# Substitutions in a nanobody directed at a UBC core domain

The starting design was a 126-residue nanobody set against a eukaryotic UBC core domain-containing protein. All structures and outcomes described here were computed from predicted interfaces, and none was measured.

Target sequence: MSRRRKKNISKAVEPRNFRLLRELDEGQKNSNTSEVSYGLEDPEDTYLSSWIGTIIGPQSTVHYGRIYSIKLYCDDDYPKKAPIVRFKTKINMDCVNNDGTINITKFPLLGPNSWDHTTTLETILIHIRNKMQESQNKNLRQPNEGEEYN

Starting nanobody, numbered sequentially along the chain: QVQLVESGGGLVQAGGSLRLSCAASGRSISDFDVGWYRQAPGKQRELVAAINTDGSTWYGDFVKGRFTISRGNAKNTVYLQMNSLSVEDTAVYYCAAFLDPSFVRLFLPSSKNQYWGQGTQVTVSS

Backbone model:
């Protein structure tokens, strides 16, 4: 393997606020055609920090017919670092801890060694929805529909 | 209060060059991440180039080495040098500045942290 491939693999990271403005525009454009959606928790948030995502539970799972709200927090280091992701709507699945936070061992996309600065908020939500369809998750007993974490 | 004023747009023939300027007043531009956006009629705006407070730069893939973003902090200005222009570069170009996140935590909760210029028209004729 050539060591030259490692020297310049780091593409310039899109600056945080420019990246988040692009994601906001894309989310508004695609809101009508997707099983996931996302936007700012507070429309007045000029820091672009606090986001809310929505996932529609996939067919052929115990999640079907449910709508999940998920908080995504983009700190000063986004997209160099993954956002902090936490479920607002209660869910039983292998990558979600009892407080609604994500178990990175079961969801390595958000882990510090696997996070890629080109990964978007939409991609995160899609991957979470895909996890709902996996055999270990699709039939797990669920909390009451619409129940929320603190 | 910060104001951004773009200049340097105009009519140019394909293959030509233009230099856009984004002059800041009210505060040092060196405190800001600064980007150039463009928007053509009927298209969504897109980020052309950005320069961080640490001097690192970013360019959209369509730039293909033709443009260079730089700072003139002594003149409180950020520049976009545009070379080898083509008709596809015709758009209104906007300067945007975002206060470095480390400064944001030191201000009142309602402090404005992003600023936009009015835009400057670039028209490339064949």
């Amino acid at each position: 393997m050539s060591r030259r491939r490692k020297k310049n693999i780091s593409k310039a990271v899109e600056p945080r606020n420019f990246r988040l403005l692009r994601e906001l525009d894309e989310g508004q454009k695609n809101s009508n055609t997707s099983e996931v959606s996302y936007g700012l928790e507070d429309p007045e948030d000029t820091y672009l920090s606090s986001w809310i995502g929505t996932i529609i539970g996939p067919q052929s799972t115990v999640h079907y017919g449910r709508i999940y709200s998920i908080k995504l927090y983009c700190d000063d280091d986004y997209p160099k670092k993954a956002p902090i992701v936490r479920f607002k709507t209660k869910i039983n699945m292998d990558c979600v801890n009892n407080d609604g936070t994500i178990n990175i061992t079961k969801f390595p996309l958000l882990g510090p060694n696997s996070w890629d600065h080109t990964t978007t908020l939409e991609t995160i939500l899609i991957h979470i929805r895909n996890k709902m369809q996996e055999s270990q998750n699709k039939n797990l007993r669920q909390p009451n529909e619409g129940e929320e974490y603190n | 209060q910060v104001q951004l004023v773009e200049s340097g747009g105009g009519l140019v023939q394909a293959g030509g060059s233009l230099r856009l300027s984004c002059a800041a007043s009210g505060r040092s531009i060196s405190d800001f991440d600064v980007g150039w956006y463009r928007q053509a009629p009927g298209k969504q705006r897109e980020l052309v180039a950005a320069i961080n407070t640490d001097g690192s730069t970013w360019y959209g893939d369509f730039v293909k080495g033709r443009f260079t973003i730089s700072r003139g902090n002594a003149k409180n200005t950020v520049y976009l040098q545009m070379n080898s222009l083509s008709v596809e570069d015709t758009a209104v170009y906007y300067c945007a500045a975002f206060l470095d996140p480390s400064f944001v935590r030191l201000f009142l909760p309602s402090s404005k942290n992003q600023y936009w210029g009015q835009g400057t028209q670039v028209t490339v004729s064949s």

The binder's framework residues Tyr37 and Leu47, together with Ala50 in CDR2 and Phe98 in CDR3, gathered around Phe18 on a target helix. Binder Trp58 lay against the preceding target loop, while CDR3 also reached target Thr46, Tyr47 and Asp76. Each round was compared with the best design so far, called the parent sequence.

## Round 1: Ser110Gly

Glycine replaced CDR3 Ser110, which had no stable target contact. Modeling suggested that the binder retained its affinity. The glycine backbone formed a hydrogen bond to target Tyr47 without evident benefit, and the substitution was not kept.

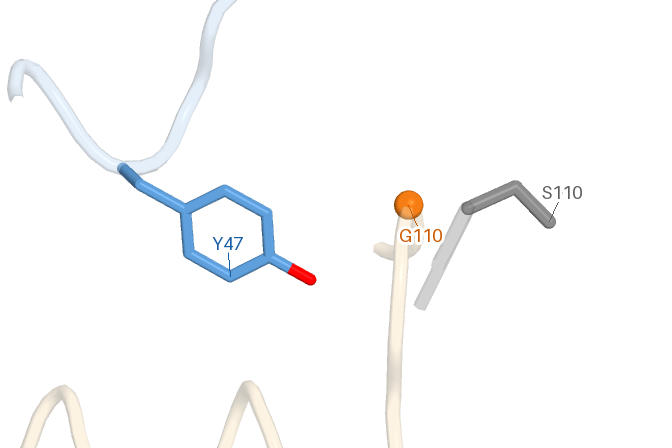
Ser110Gly beside target Tyr47, with the old side chain gray, the new orange and target residues blue. Each close-up shows one of several predicted models, with close polar atoms joined by dashes; the text goes by what most predictions agree on, which may be fewer bonds.

## Round 2: Asp33Ser and Asn52Leu

Asp33 in CDR1 and Asn52 in CDR2 only grazed target Phe18 and Pro15, respectively. Substituting serine and leucine reduced predicted affinity. The variant could not be placed reliably, leaving the loss unexplained, and was discarded.

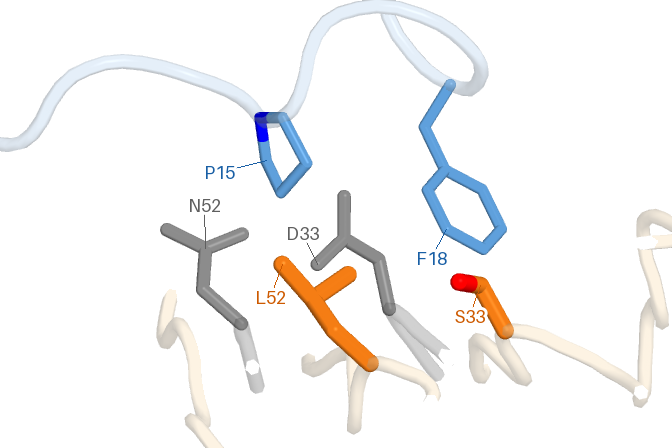
Asp33Ser and Asn52Leu with target Pro15 and Phe18.

## Round 3: Val34Ile and Ala96Gly

This round enlarged binder Val34 and trimmed Ala96, both at the fringe of target Phe18. Binding dropped in the model. No dependable pose emerged, and the pair, which may have disturbed the nanobody's own packing, was set aside.

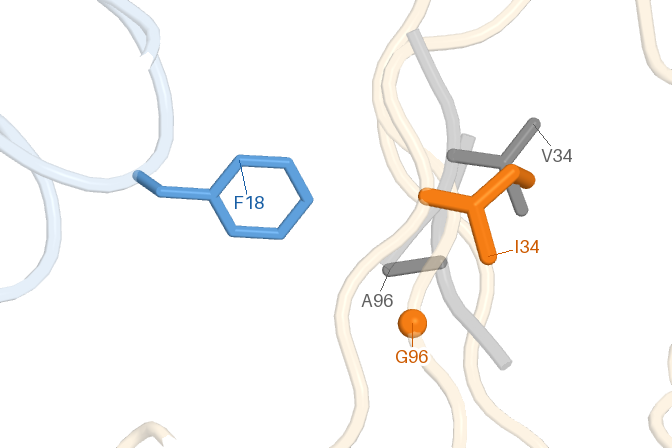
Val34Ile and Ala96Gly with target Phe18.

## Round 4: Pro101Leu and Arg105Ser

In CDR3, Pro101 rested against target Asp76, and Arg105 formed a salt bridge with it. In the doubly substituted variant, predicted recognition was poorer than in the parent sequence, which was retained. The pose was uncertain, but losing either the charge pair or proline's rigidity could have been responsible.

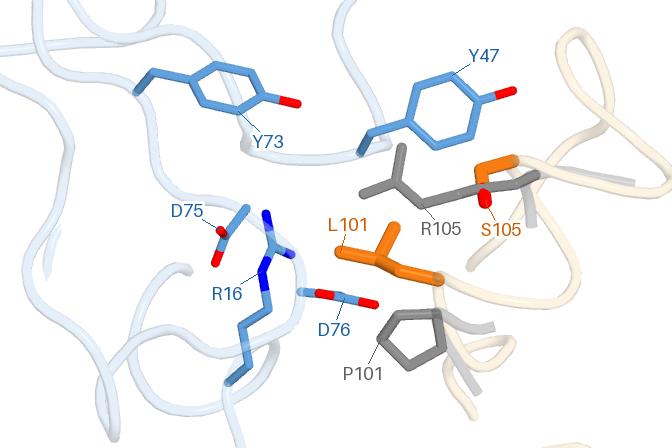
Pro101Leu and Arg105Ser with target Arg16, Tyr47, Tyr73, Asp75 and Asp76.

## Round 5: Asn113Phe and Gln114Tyr

Two polar CDR3 residues became aromatic. Asn113 had touched target Thr46 and hydrogen-bonded to its backbone, whereas Gln114 had no consistent partner. As modeled, the pair appeared to enhance binding greatly.

The binder shifted, with Phe113 against target Glu44, Asp45, Thr46 and Leu48, and Tyr114 against target Leu21 and Leu24. Binder Tyr37 gained a hydrogen bond to the target Phe18 backbone, while Arg105 lost its salt bridge. Covering the target's leucines probably outweighed that loss, although neither ring could be credited alone. This variant became the parent sequence.

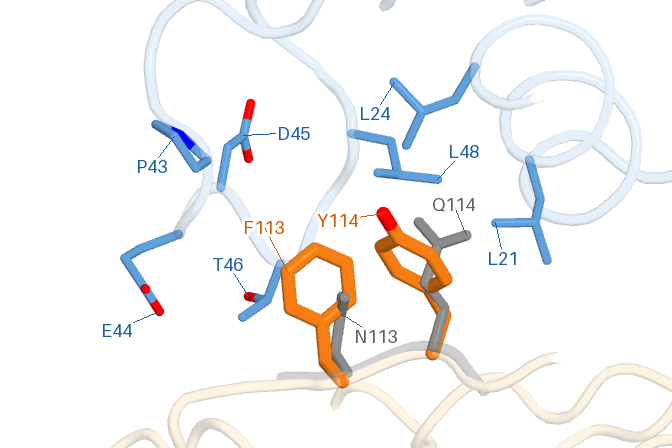
Asn113Phe and Gln114Tyr with target Leu21, Leu24, Pro43 to Thr46 and Leu48, the old binder laid onto the new pose.

## Round 6: Ala96Leu and Ser111Asn

Binder Ala96 lightly brushed target Phe18 and Leu21, and Ser111 made no lasting contact. With both substituted, the variant was predicted to bind more weakly. Leu96 reached both hydrophobic residues and Asn111 remained free, but binder Trp58 lost its packing against target Val13, and binder Phe98 left target Leu48. The added bulk may have displaced its neighbors, and the pair was dropped.

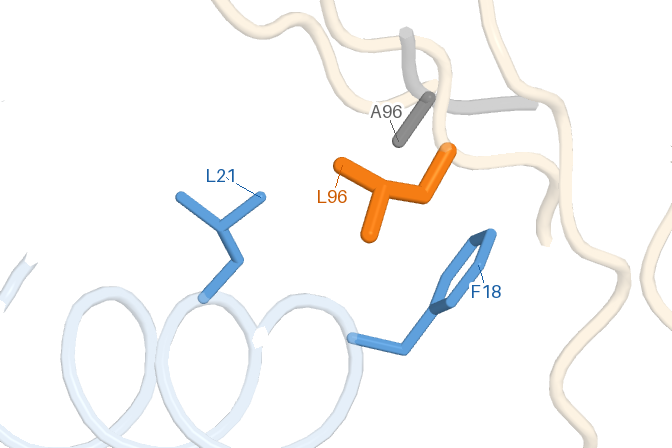
Ala96Leu with target Phe18 and Leu21.

## Round 7: Phe113Met

Methionine replaced binder Phe113, which lay along target Glu44 to Thr46 and Leu48. Modeling suggested that affinity was about unchanged. Met113 kept only the Thr46 contact, implying that a sizeable nonpolar side chain could serve without a ring. The parent sequence kept phenylalanine.

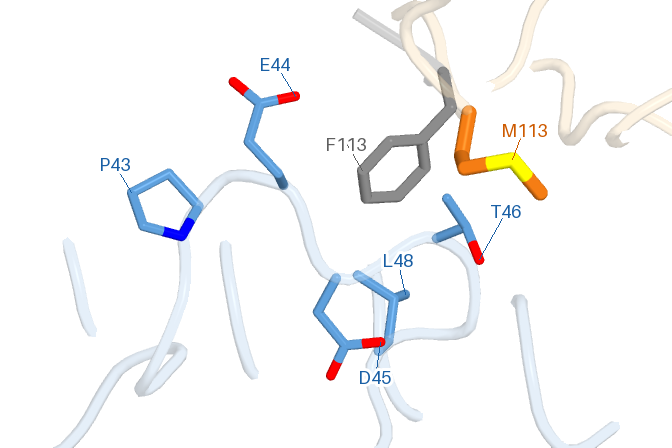
Phe113Met with target Pro43 to Thr46 and Leu48.

## Round 8: Val104Leu and Arg105Gly

In CDR3, Val104 touched target Thr46, while Arg105 no longer had a regular partner. The two substitutions enhanced predicted affinity and were carried forward. Leu104 still met Thr46, Gly105 made no stable contact, and binder Trp116 gained packing against target Asp25. Leucine may have fitted better, or glycine may have relaxed the loop.

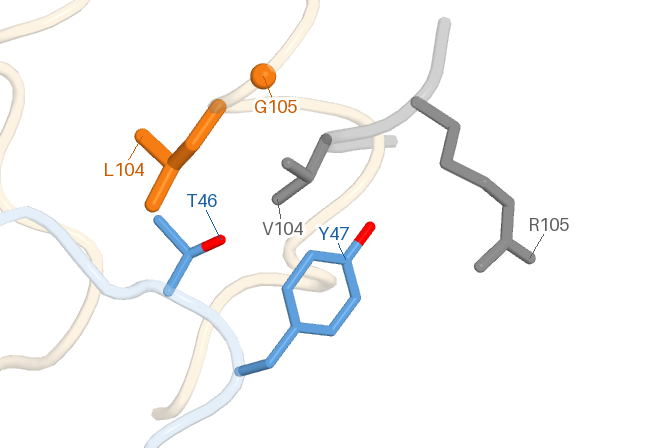
Val104Leu and Arg105Gly with target Thr46 and Tyr47.

## Round 9: Trp58Leu and Pro101Leu

Leucine was tried at binder Trp58, which covered target Ala12 to Pro15 and hydrogen-bonded to the Val13 backbone, and at binder Pro101, then without a steady contact. Modeled binding fell sharply, and the pair was rejected. No reliable pose was found. Removal of the broad indole ring seemed the likelier cause, but was not isolated.

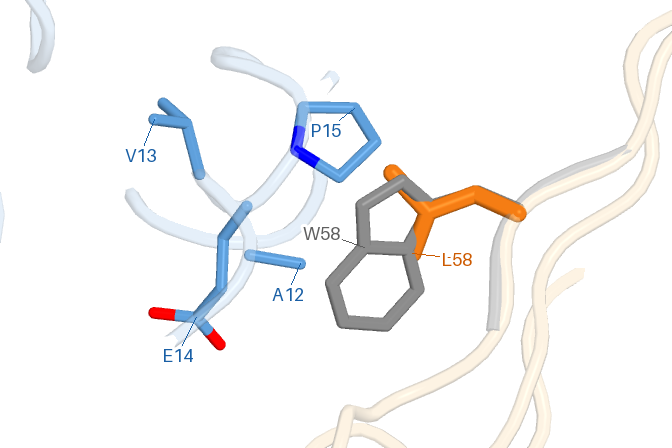
Trp58Leu with target Ala12 to Pro15, the variant laid onto the earlier pose.

## Round 10: Phe113Asn and Tyr114Gln

Binder Phe113, against target Asp45, Thr46 and Leu48, and binder Tyr114, against target Leu21 and Leu24, reverted to their original residues. Predicted recognition was far poorer than in the parent sequence, which stood. The variant had no convincing placement, consistent with the smaller amides being unable to cover the target's leucines.

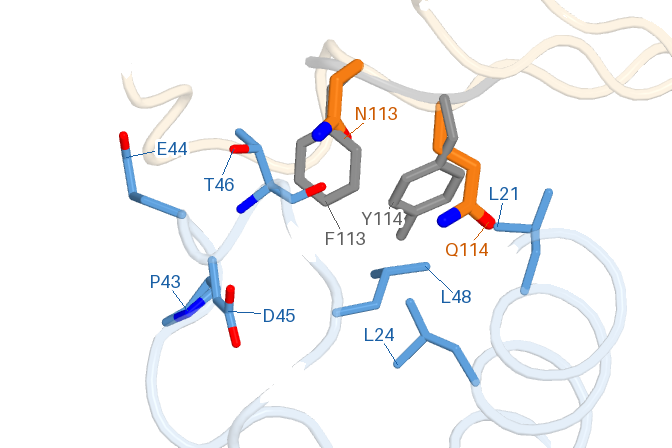
Phe113Asn and Tyr114Gln with target Leu21, Leu24, Pro43 to Thr46 and Leu48, the variant laid onto the earlier pose.

## Round 11: Ser28Thr

Threonine replaced CDR1 Ser28, which lay away from the target. As modeled, this appeared to leave binding unaffected. Thr28 also made no contact, which probably explained the result, and it was not adopted.

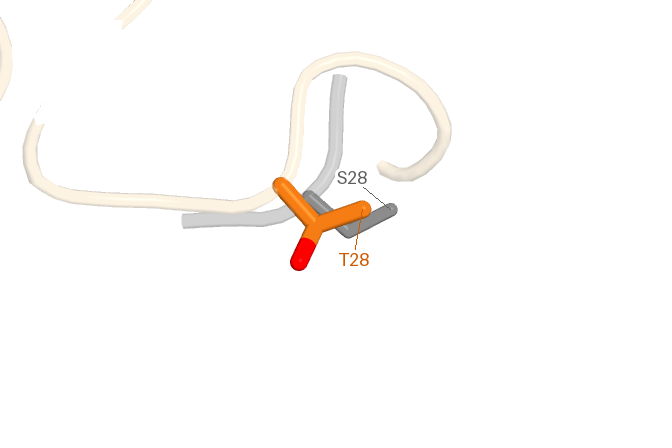
Ser28Thr, with no target residue near enough to draw.

## Round 12: Phe98Leu

Leucine replaced CDR3 Phe98, which contacted target Asn17 and Leu48. The variant was predicted to bind more tightly than the parent sequence, and succeeded it. Leu98 kept both partners. Elsewhere, binder Tyr114 gained a hydrogen bond to target Gln28 and binder Leu47 reached target Pro15, although contacts with target Glu26 and Lys29 were lost. The smaller side chain perhaps let the surrounding interface settle.

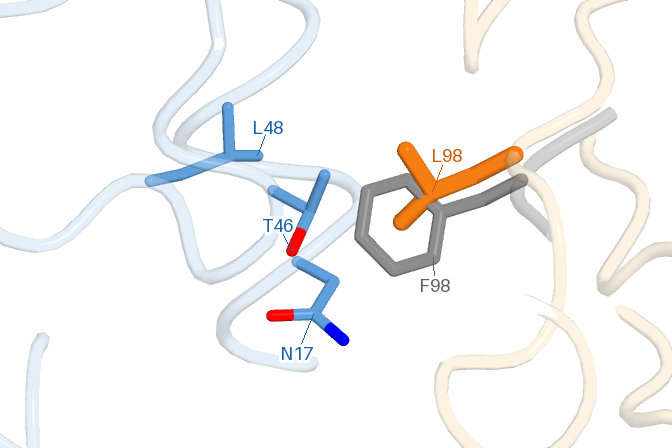
Phe98Leu with target Asn17, Thr46 and Leu48.

## Round 13: Asp33Trp

Binder Asp33, by now resting against target Phe18, became tryptophan. Modeling suggested that the binder kept roughly the same affinity. Trp33 touched target Asn17 as well as Phe18, but the wider contact brought no clear advantage, and aspartate stayed.

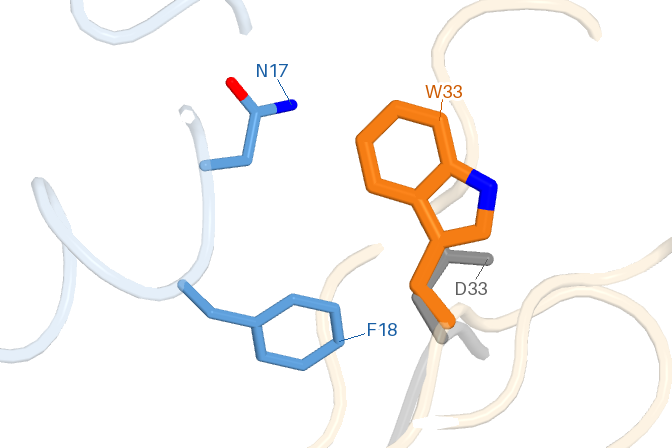
Asp33Trp with target Asn17 and Phe18.

## Round 14: Val34Trp and Pro101Leu

Binder Val34 scarcely reached target Phe18, while binder Pro101 leaned on target Tyr47. The substitutions reduced predicted affinity and were not kept. Trp34 remained peripheral, and Leu101 touched both target Thr46 and Tyr47. These contacts did not explain the loss, which might have reflected crowding within the nanobody or a looser CDR3.

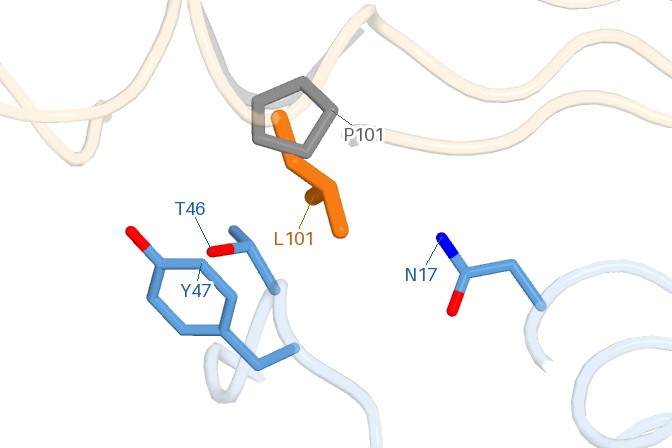
Pro101Leu with target Asn17, Thr46 and Tyr47.

## Round 15: Trp58Tyr and Leu98Phe

This round altered binder Trp58, which lay along target Val13 to Pro15, and binder Leu98, which met target Asn17 and Leu48. Binding dropped steeply in the model, and the parent sequence stood. Phe98 kept those partners, and Tyr58 covered target Ala12 to Pro15 but lacked tryptophan's hydrogen bond to the Val13 backbone. Reversing round 12 presumably explained part of the loss, and the missing bond may have added to it.

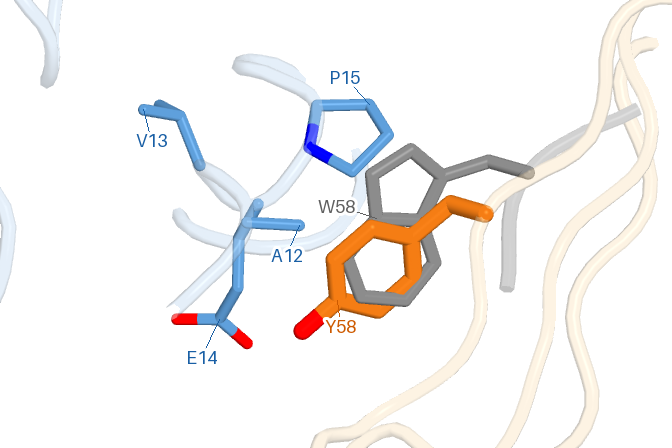
Trp58Tyr with target Ala12 to Pro15.

## Round 16: Trp58His and Phe113Ala

Smaller residues replaced binder Trp58, on target Val13 to Pro15, and binder Phe113, on target Glu44 to Thr46 and Leu48. Predicted recognition was far poorer than in the parent sequence, and the variant was discarded. His58 retained only target Pro15, and Ala113 only target Thr46. Thinner packing on both target loops was the likely cause, though the contributions could not be separated.

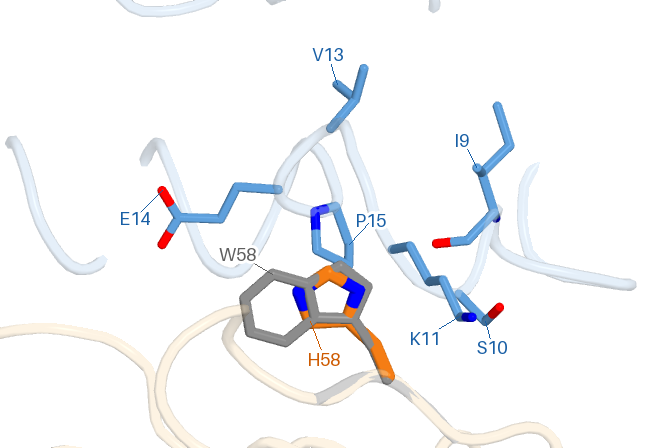
Trp58His with target Ile9 to Lys11 and Val13 to Pro15, the old binder laid onto the new pose.

## The final design and the target's preferences

The best design came from round 12 and carried Phe98Leu, Val104Leu, Arg105Gly, Asn113Phe and Gln114Tyr. It was predicted to bind far better than the start, through a confidently modeled interface.

Final sequence: QVQLVESGGGLVQAGGSLRLSCAASGRSISDFDVGWYRQAPGKQRELVAAINTDGSTWYGDFVKGRFTISRGNAKNTVYLQMNSLSVEDTAVYYCAALLDPSFLGLFLPSSKFYYWGQGTQVTVSS

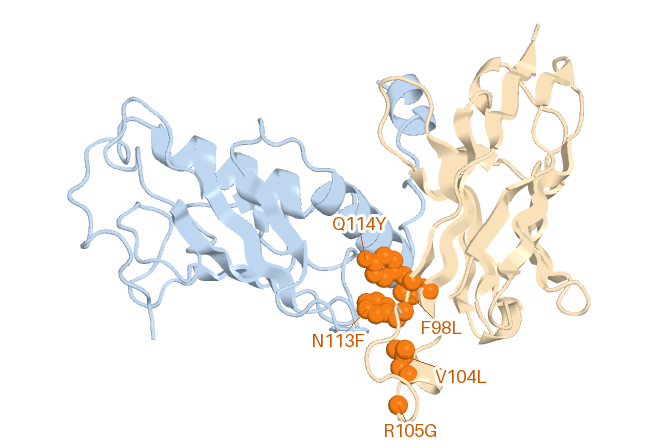
The final complex, with the target pale blue, the binder pale orange and side chains differing from the start as orange spheres.

The predictions favored a binder that covered the target's hydrophobic helix face and gripped the loops beside it. On the helix, binder Tyr37, Leu47 and Ala50, none of which was varied, surrounded target Phe18, while binder Tyr114 offered a ring to target Leu21 and Leu24 and a hydrogen bond to target Gln28. One target loop suited tryptophan at binder position 58, with its broad surface and hydrogen bond. The other suited a large nonpolar residue at 113, either phenylalanine or methionine. Leucine was preferred to phenylalanine at binder position 98, and Leu104 with Gly105 was favored as a pair.

The predictions argued against returning binder positions 113 and 114 to amides. Every variant that replaced Trp58, Pro101, Val34 or Ala96 also fared worse, although each carried a second substitution. Added contacts alone did not ensure better predicted binding.